# Mutations in a minibinder against a CARDB domain-containing protein

The target is a CARDB domain-containing protein from Actinomycetes.

Target sequence: MALGLLAGPATNTAAAQSGPDLYAGIIDGPLWAPAGTPVHFETCVENQGDQGTGVFNIAWYVGGVRQGYGSHEGVPAKTRVCNGNSQFYWTAPNDPGGSRHIKWVVDEDNHVQESNEDNNSTSYSIEIY

Starting binder sequence: VIKPDEWVDAWVAFDPNGKPIRIVLLHGEELNPALYEIVPSDEKSKHPVPPGYTVLKARVRRR

Here is the predicted structure of the unmutated complex.
């Protein structure tokens, strides 16, 4: 079905919008964790831009402290990539009570020049019981 | 952000009395349960919850 013989005339309508545009996905994880138990978090990266990326770094923070750090494979234009590099394992503290802020950051080291810098992290709170 | 009259999917946590206490949209935004209508489904979260609490998938709409 790839019958397109000509690239569209992108120069008239999209001149200011080219490049990668990485979005940090929602964190899939529990709203509560029993104290002292292992917790698994998953997420996705979405590139809504018109260019793919190379490898970039991701980081996971708990209570503002970086506890996960690694690389993520490049993401093609208009593509969503889930699981794989976008996972984090953490053990809940032994003291029940209180919340912990879970945050992850896409391209923390700014290796990818994006057209929108506002979308590179997401977060939520987990309660310990 | 939820537009008026738009139903969206969310995970909603309920306390042991059945009161909704958290609404978390599938894209991560958390909403104030007092401001939203909630129509829960039978789909329970796979994640552990404290005794008496539940987390259900639901549709929510701004009042």
């Amino acid at each position: 079905m790839a019958l397109g013989l000509l690239a569209g005339p992108a120069t008239n309508t999209a001149a200011a919008q080219s490049g990668p545009d990485l979005y940090a996905g929602i964190i899939d994880g529990p709203l509560w964790a029993p104290a002292g138990t292992p917790v698994h978090f998953e997420t996705c990266v979405e590139n809504q831009g018109d260019q793919g990326t190379g490898v970039f770094n991701i980081a996971w923070y708990v209570g503002g402290v970086r506890q996960g750090y690694g690389s993520h494979e490049g993401v093609p234009a208009k593509t969503r990539v889930c699981n794989g590099n976008s996972q984090f394992y953490w053990t809940a503290p032994n003291d029940p009570g209180g919340s912990r802020h879970i945050k992850w950051v896409v391209d923390e080291d700014n290796h990818v020049q994006e057209s929108n810098e506002d979308n590179n992290s997401t977060s939520y709170s987990i309660e310990i019981y | 952000v939820i537009k008026p009259d738009e139903w969206v999917d969310a995970w909603v946590a309920f306390d042991p009395n059945g009161k909704p206490i958290r609404i978390v949209l599938l894209h991560g935004e958390e909403l104030n349960p007092a401001l939203y209508e909630i129509v829960p489904s039978d789909e329970k979260s796979k994640h552990p919850v404290p005794p008496g609490y539940t987390v259900l998938k639901a549709r929510v709409r701004r009042r």

All structures and binding changes here come from a computational model that evaluates predicted interfaces, and none is measured.

## Binder strand 2 and the loop around position 49

If we introduce R22A into the starting design, the prediction is looser binding. Arg22, on the binder's second strand, hydrogen-bonds to the backbone of target Ser125. Alanine is short and has no polar side-chain group to make such a bond, and the model cannot place the variant reliably. The starting design remains the current lead.

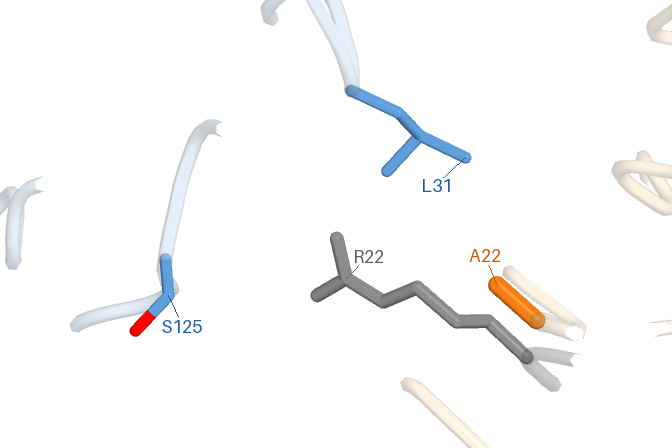
R22A near target Leu31 and Ser125, with the old side chain in gray, the new one in orange and the target's residues in blue. These views use one predicted model apiece and draw its polar contacts as dashes; some don't hold up in repeat predictions, and the text doesn't count them.

For R22P, the computed result is a regression from the current lead. Proline cannot replace the arginine's reach toward target Ser125, and its ring restricts the backbone in a way that generally suits strands poorly. The binding pose is again uncertain, and Arg22 stays.

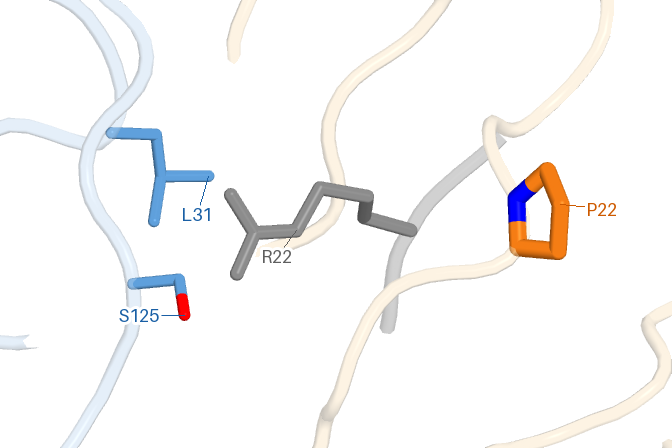
R22P, overlaid on the earlier design's pose, with target Leu31 and Ser125.

Next to the current lead, the V49L variant is predicted to bind about equally well. Val49 sits in a binder loop against target Trp32, and leucine keeps that hydrophobic contact. Elsewhere, binder Arg22 gains a salt bridge with target Glu127 and binder His47 leans on target Asp28, with no net benefit. The position appears to tolerate a slightly larger aliphatic group, but the mutation is not kept.

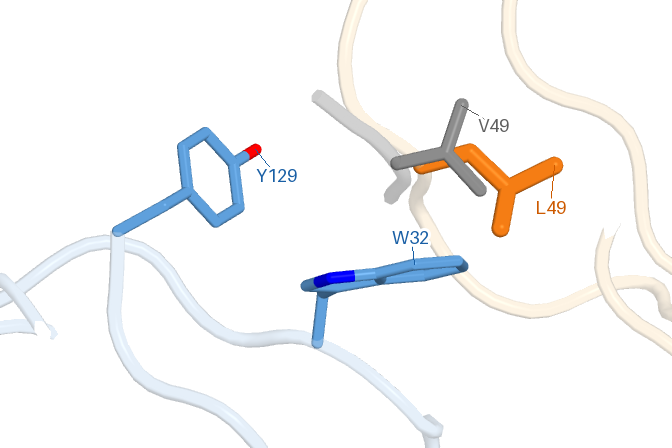
V49L with target Trp32 and Tyr129.

Predicted affinity for the R22W variant goes down. Tryptophan restores bulk at this strand position, but it is rigid and uncharged, and no dependable pose emerges. Together with alanine and proline, this suggests that the bond to target Ser125 calls for arginine's long, flexible hydrogen-bond donor and that size alone is insufficient.

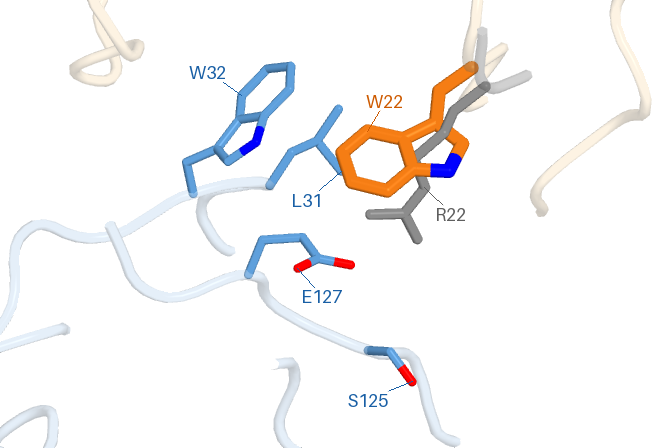
R22W with target Leu31, Trp32, Ser125 and Glu127.

With K46H, modelled binding stays about where it is. Neither lysine nor histidine at this binder loop position holds a lasting contact with the target, which probably explains why the exchange matters little. The current lead keeps Lys46.

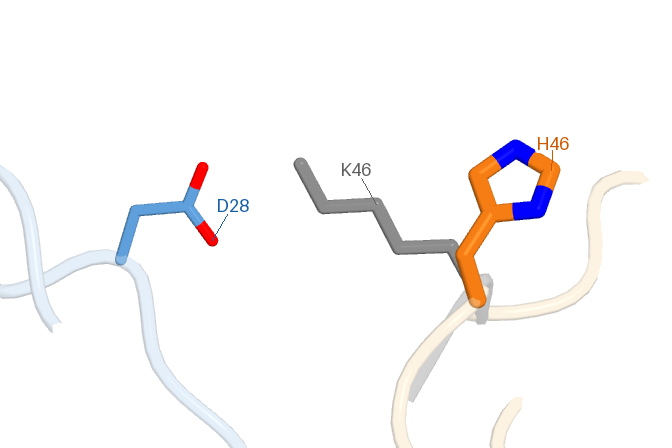
K46H with target Asp28.

If we introduce P50S, we can expect looser binding. Binder Pro50 rests against target Trp32 and Tyr129, and a proline ring is well suited to lying on aromatic faces. Serine offers less nonpolar surface and leaves the loop more flexible. Either effect could explain why the variant has no well-defined pose, and it is set aside.

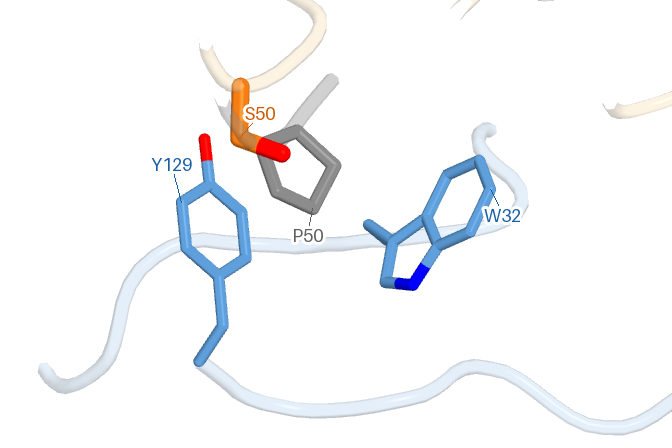
P50S, overlaid on the earlier design's pose, with target Trp32 and Tyr129.

The Y53E variant also registers as a predicted step down from the current lead. Tyr53, further along the same binder loop, lays its ring against target Trp32. Glutamate replaces that ring with a charged group that is costly to bury, a likely reason the model no longer settles on a pose. Tyr53 is retained.

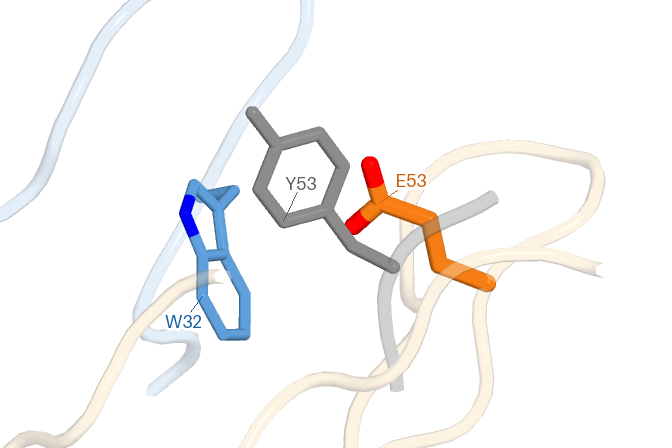
Y53E with target Trp32.

## Binder positions 26 to 30 and Pro50

Compared with the current lead, the L26R variant is expected to bind about as well. Leu26, in the loop after the binder's second strand, only grazes target Ile26. Arginine makes fuller contact with that isoleucine, plausibly through the nonpolar part of its side chain. The added contact brings no clear advantage, so leucine stays.

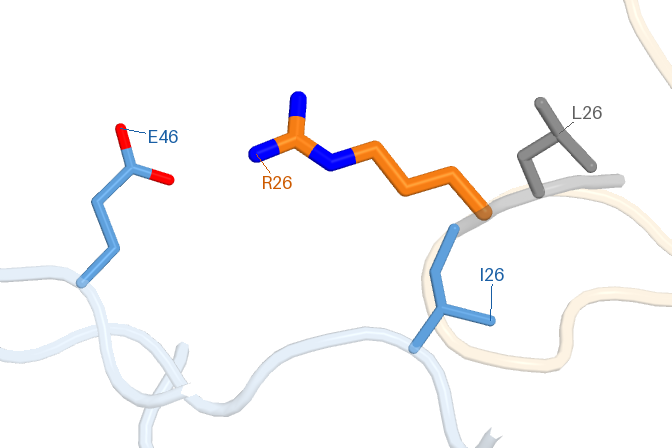
L26R with target Ile26 and Glu46, the old binder overlaid on the new pose.

Predicted affinity for the H27N variant rises sharply. His27, in the same binder loop, brushes target Ile26, and the smaller asparagine makes similarly faint contact with target Ile26, Thr122 and Ser123. The firmer gains lie elsewhere: binder Val24 now rests on target Leu31, while binder His47 presses against target Asp28 and hydrogen-bonds to the backbone of target Gly29.

The asparagine's own contacts do not account for so large a change. Asparagine often suits turns, so it may favor a loop shape that seats the rest of the binder better. This variant becomes the current lead.

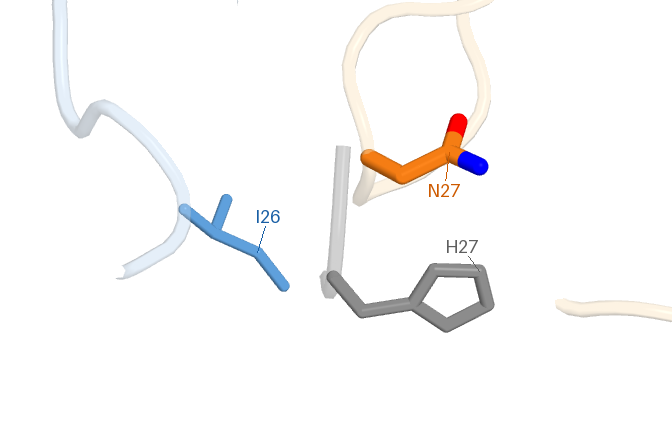
H27N with target Ile26.

With P50D, modelled binding falls steeply. The mutation removes the binder's proline ring from target Trp32 and Tyr129 and puts a carboxylate in its place, leaving the pose unresolved. Serine and aspartate both fare worse here, consistent with a need for a nonpolar, rigid residue, and the charge may add a further penalty. Pro50 is kept.

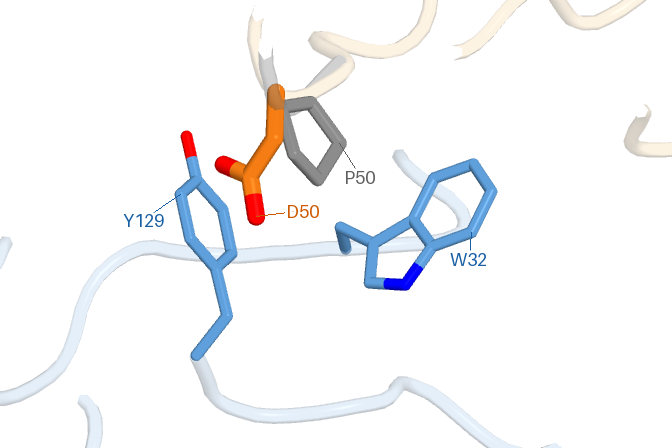
P50D, overlaid on the earlier design's pose, with target Trp32 and Tyr129.

If we introduce E30G, the model predicts much looser binding. Glu30, on the binder's third strand, has only a glancing contact with target Ser125, and glycine has no persistent contact at all. So small a loss does not explain the outcome. Glycine tends to destabilize strands, so the cost may lie in the binder's own fold. The current lead is unchanged.

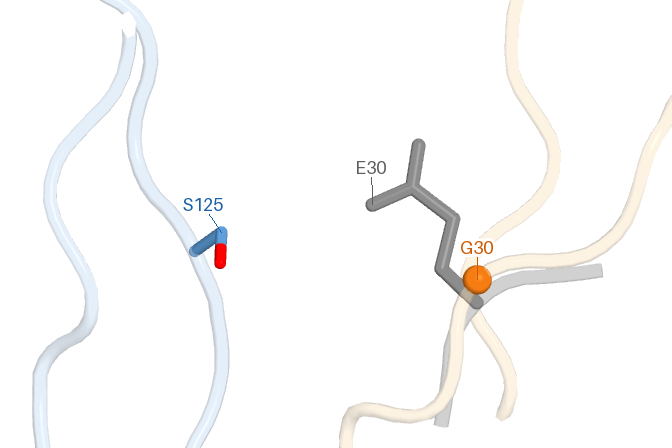
E30G with target Ser125.

## Binder positions 22 to 25 and 47 to 49

For V24R, the computed result is an improvement on the current lead. Val24, on the binder's second strand, lies against target Leu31. Arginine reaches further, hydrogen-bonding to the backbone of target Ile27 and resting on target Tyr124. In the binder's loop, Pro48 gains contact with target Pro34, and the backbone of Val49 forms a hydrogen bond to target Tyr129.

Some interactions are given up: binder Arg22 loses a hydrogen bond to the backbone of target Leu31, and target Asp28 loses both a salt bridge with binder Lys46 and a hydrogen bond with binder His47. The new contacts appear to outweigh these, perhaps because arginine supplies both a donor for the target's backbone and a broad surface for its tyrosine. V24R joins H27N in the current lead.

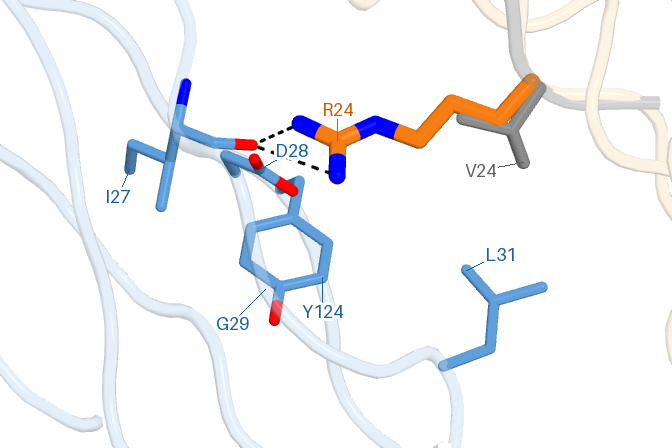
V24R with target Ile27, Asp28, Gly29, Leu31 and Tyr124, the old binder overlaid on the new pose.

Next to the current lead, the H47Y variant is predicted to bind about equally well. In this lead, binder His47 sits against target Pro30. Tyrosine preserves that contact, extends it to target Gly29 and hydrogen-bonds to target Asp28. Either ring seems adequate beside this target loop, and the extra interactions give no evident gain. His47 stays.

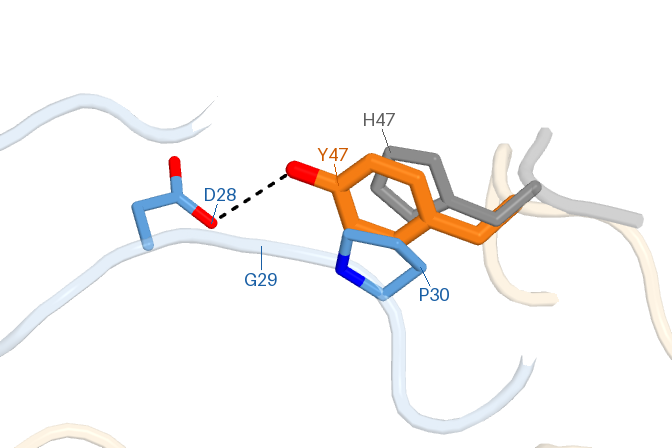
H47Y with target Asp28, Gly29 and Pro30.

Predicted affinity for the V49P variant goes down. Proline still touches target Trp32, but the hydrogen bond from the binder's backbone at this position to target Tyr129 disappears. Binder Arg24 also loses its bond to target Ile27, and binder Pro48 loses contact with target Pro34.

Other interactions appear without making up the difference: binder Arg22 bonds to the backbone of target Leu31, binder Leu26 pairs backbone to backbone with target Ile27, and binder Lys46 forms a salt bridge with target Glu42. Since leucine is tolerated here in the starting design, the likely problem is proline's constrained backbone, which lacks an amide hydrogen. Val49 is retained.

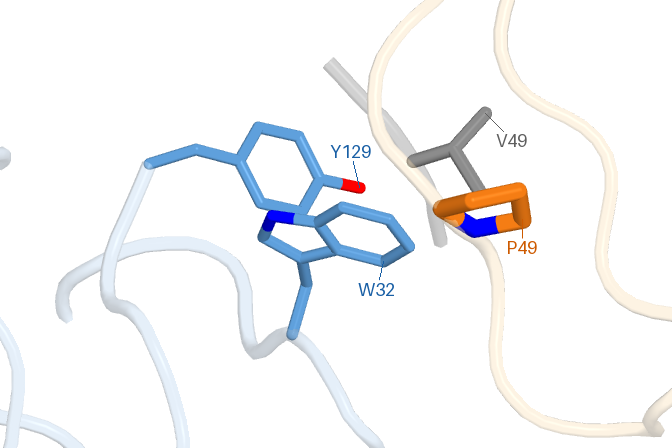
V49P with target Trp32 and Tyr129.

With R22E, modelled binding drops substantially. In the current lead, binder Arg22 lies against target Leu31 and hydrogen-bonds to the backbone of target Ser125. Glutamate instead contacts and hydrogen-bonds to target Trp32, and its negative charge sits close to that of target Glu127. Binder Arg24 gains contact with target Leu31, while binder Pro48 loses target Pro34.

Charge repulsion probably contributes, but the three uncharged replacements also fare worse, so the common factor seems to be loss of arginine's particular reach and hydrogen bonding. Arg22 stays.

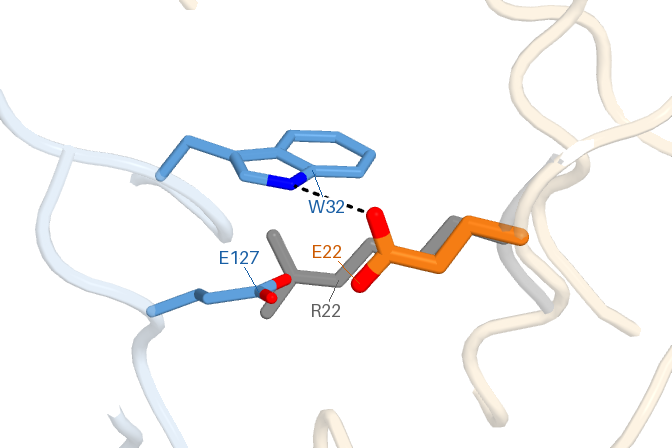
R22E with target Trp32 and Glu127, the old binder overlaid on the new pose.

If we introduce L25A, the prediction is tighter binding. Neither leucine nor alanine at this position on the binder's second strand keeps a consistent contact with the target. The neighboring binder Arg24, however, gains contact with target Leu31. The effect is presumably indirect, with the smaller side chain perhaps letting the strand settle closer to the target. The mutation is carried forward.

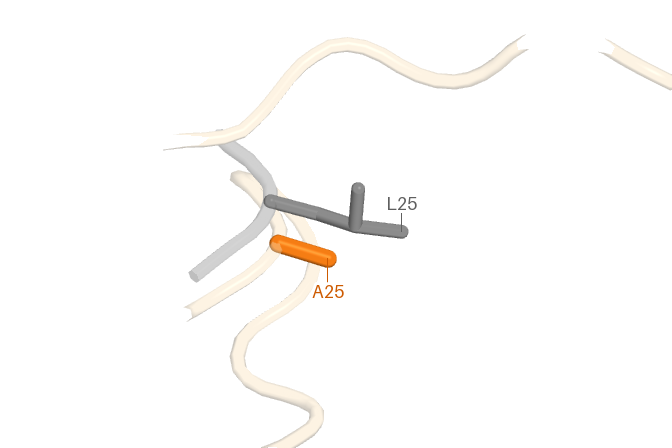
L25A, with no target residue close enough to be drawn.

## The resulting complex

The best design overall combines H27N, V24R and L25A. It is predicted to bind far better than the starting design, and its interface is modelled with confidence.

Final binder sequence: VIKPDEWVDAWVAFDPNGKPIRIRALNGEELNPALYEIVPSDEKSKHPVPPGYTVLKARVRRR

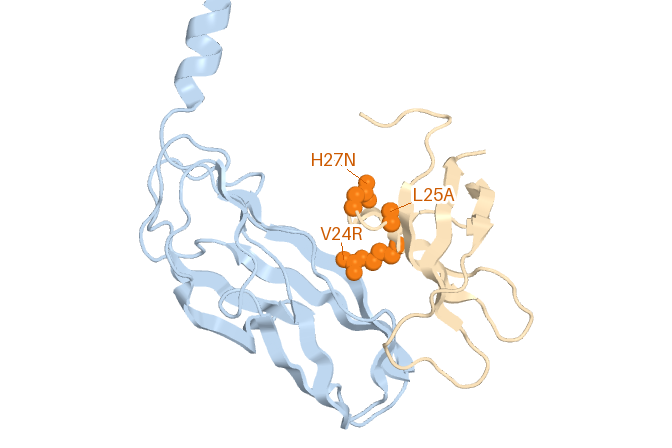
The whole final complex, with the target in pale blue, the binder in pale orange and the side chains that differ from the start as orange spheres.

## What the target wants from a binder

The predictions favor a nonpolar cradle around target Trp32, formed by binder Ala13, Ile21, Val49, Pro50, Tyr53 and Val55. Position 50 does best with proline, which also meets target Tyr129, and position 53 with its aromatic ring. Position 49 suits an aliphatic residue whose backbone can hydrogen-bond to target Tyr129. Ala13, Ile21 and Val55 are not varied, so their support comes from the modelled structure alone.

The predictions also favor two arginines on the binder's second strand. Arg22 bonds to the backbone of target Ser125, Arg24 bonds to the backbone of target Ile27 and rests on target Tyr124, and both lie against target Leu31. Histidine or tyrosine serves at binder position 47 beside target Pro30, while binder Pro48 meets target Pro34. Asparagine at binder position 27 and alanine at 25 are preferred despite having little or no direct contact.

The changes that the predictions disfavor in the binder are small polar or acidic residues at 50, glutamate at 53, proline at 49, glycine at 30 and every tested replacement of Arg22, especially an acidic one near target Glu127. Added contacts at binder positions 26 and 47 do not by themselves raise predicted affinity.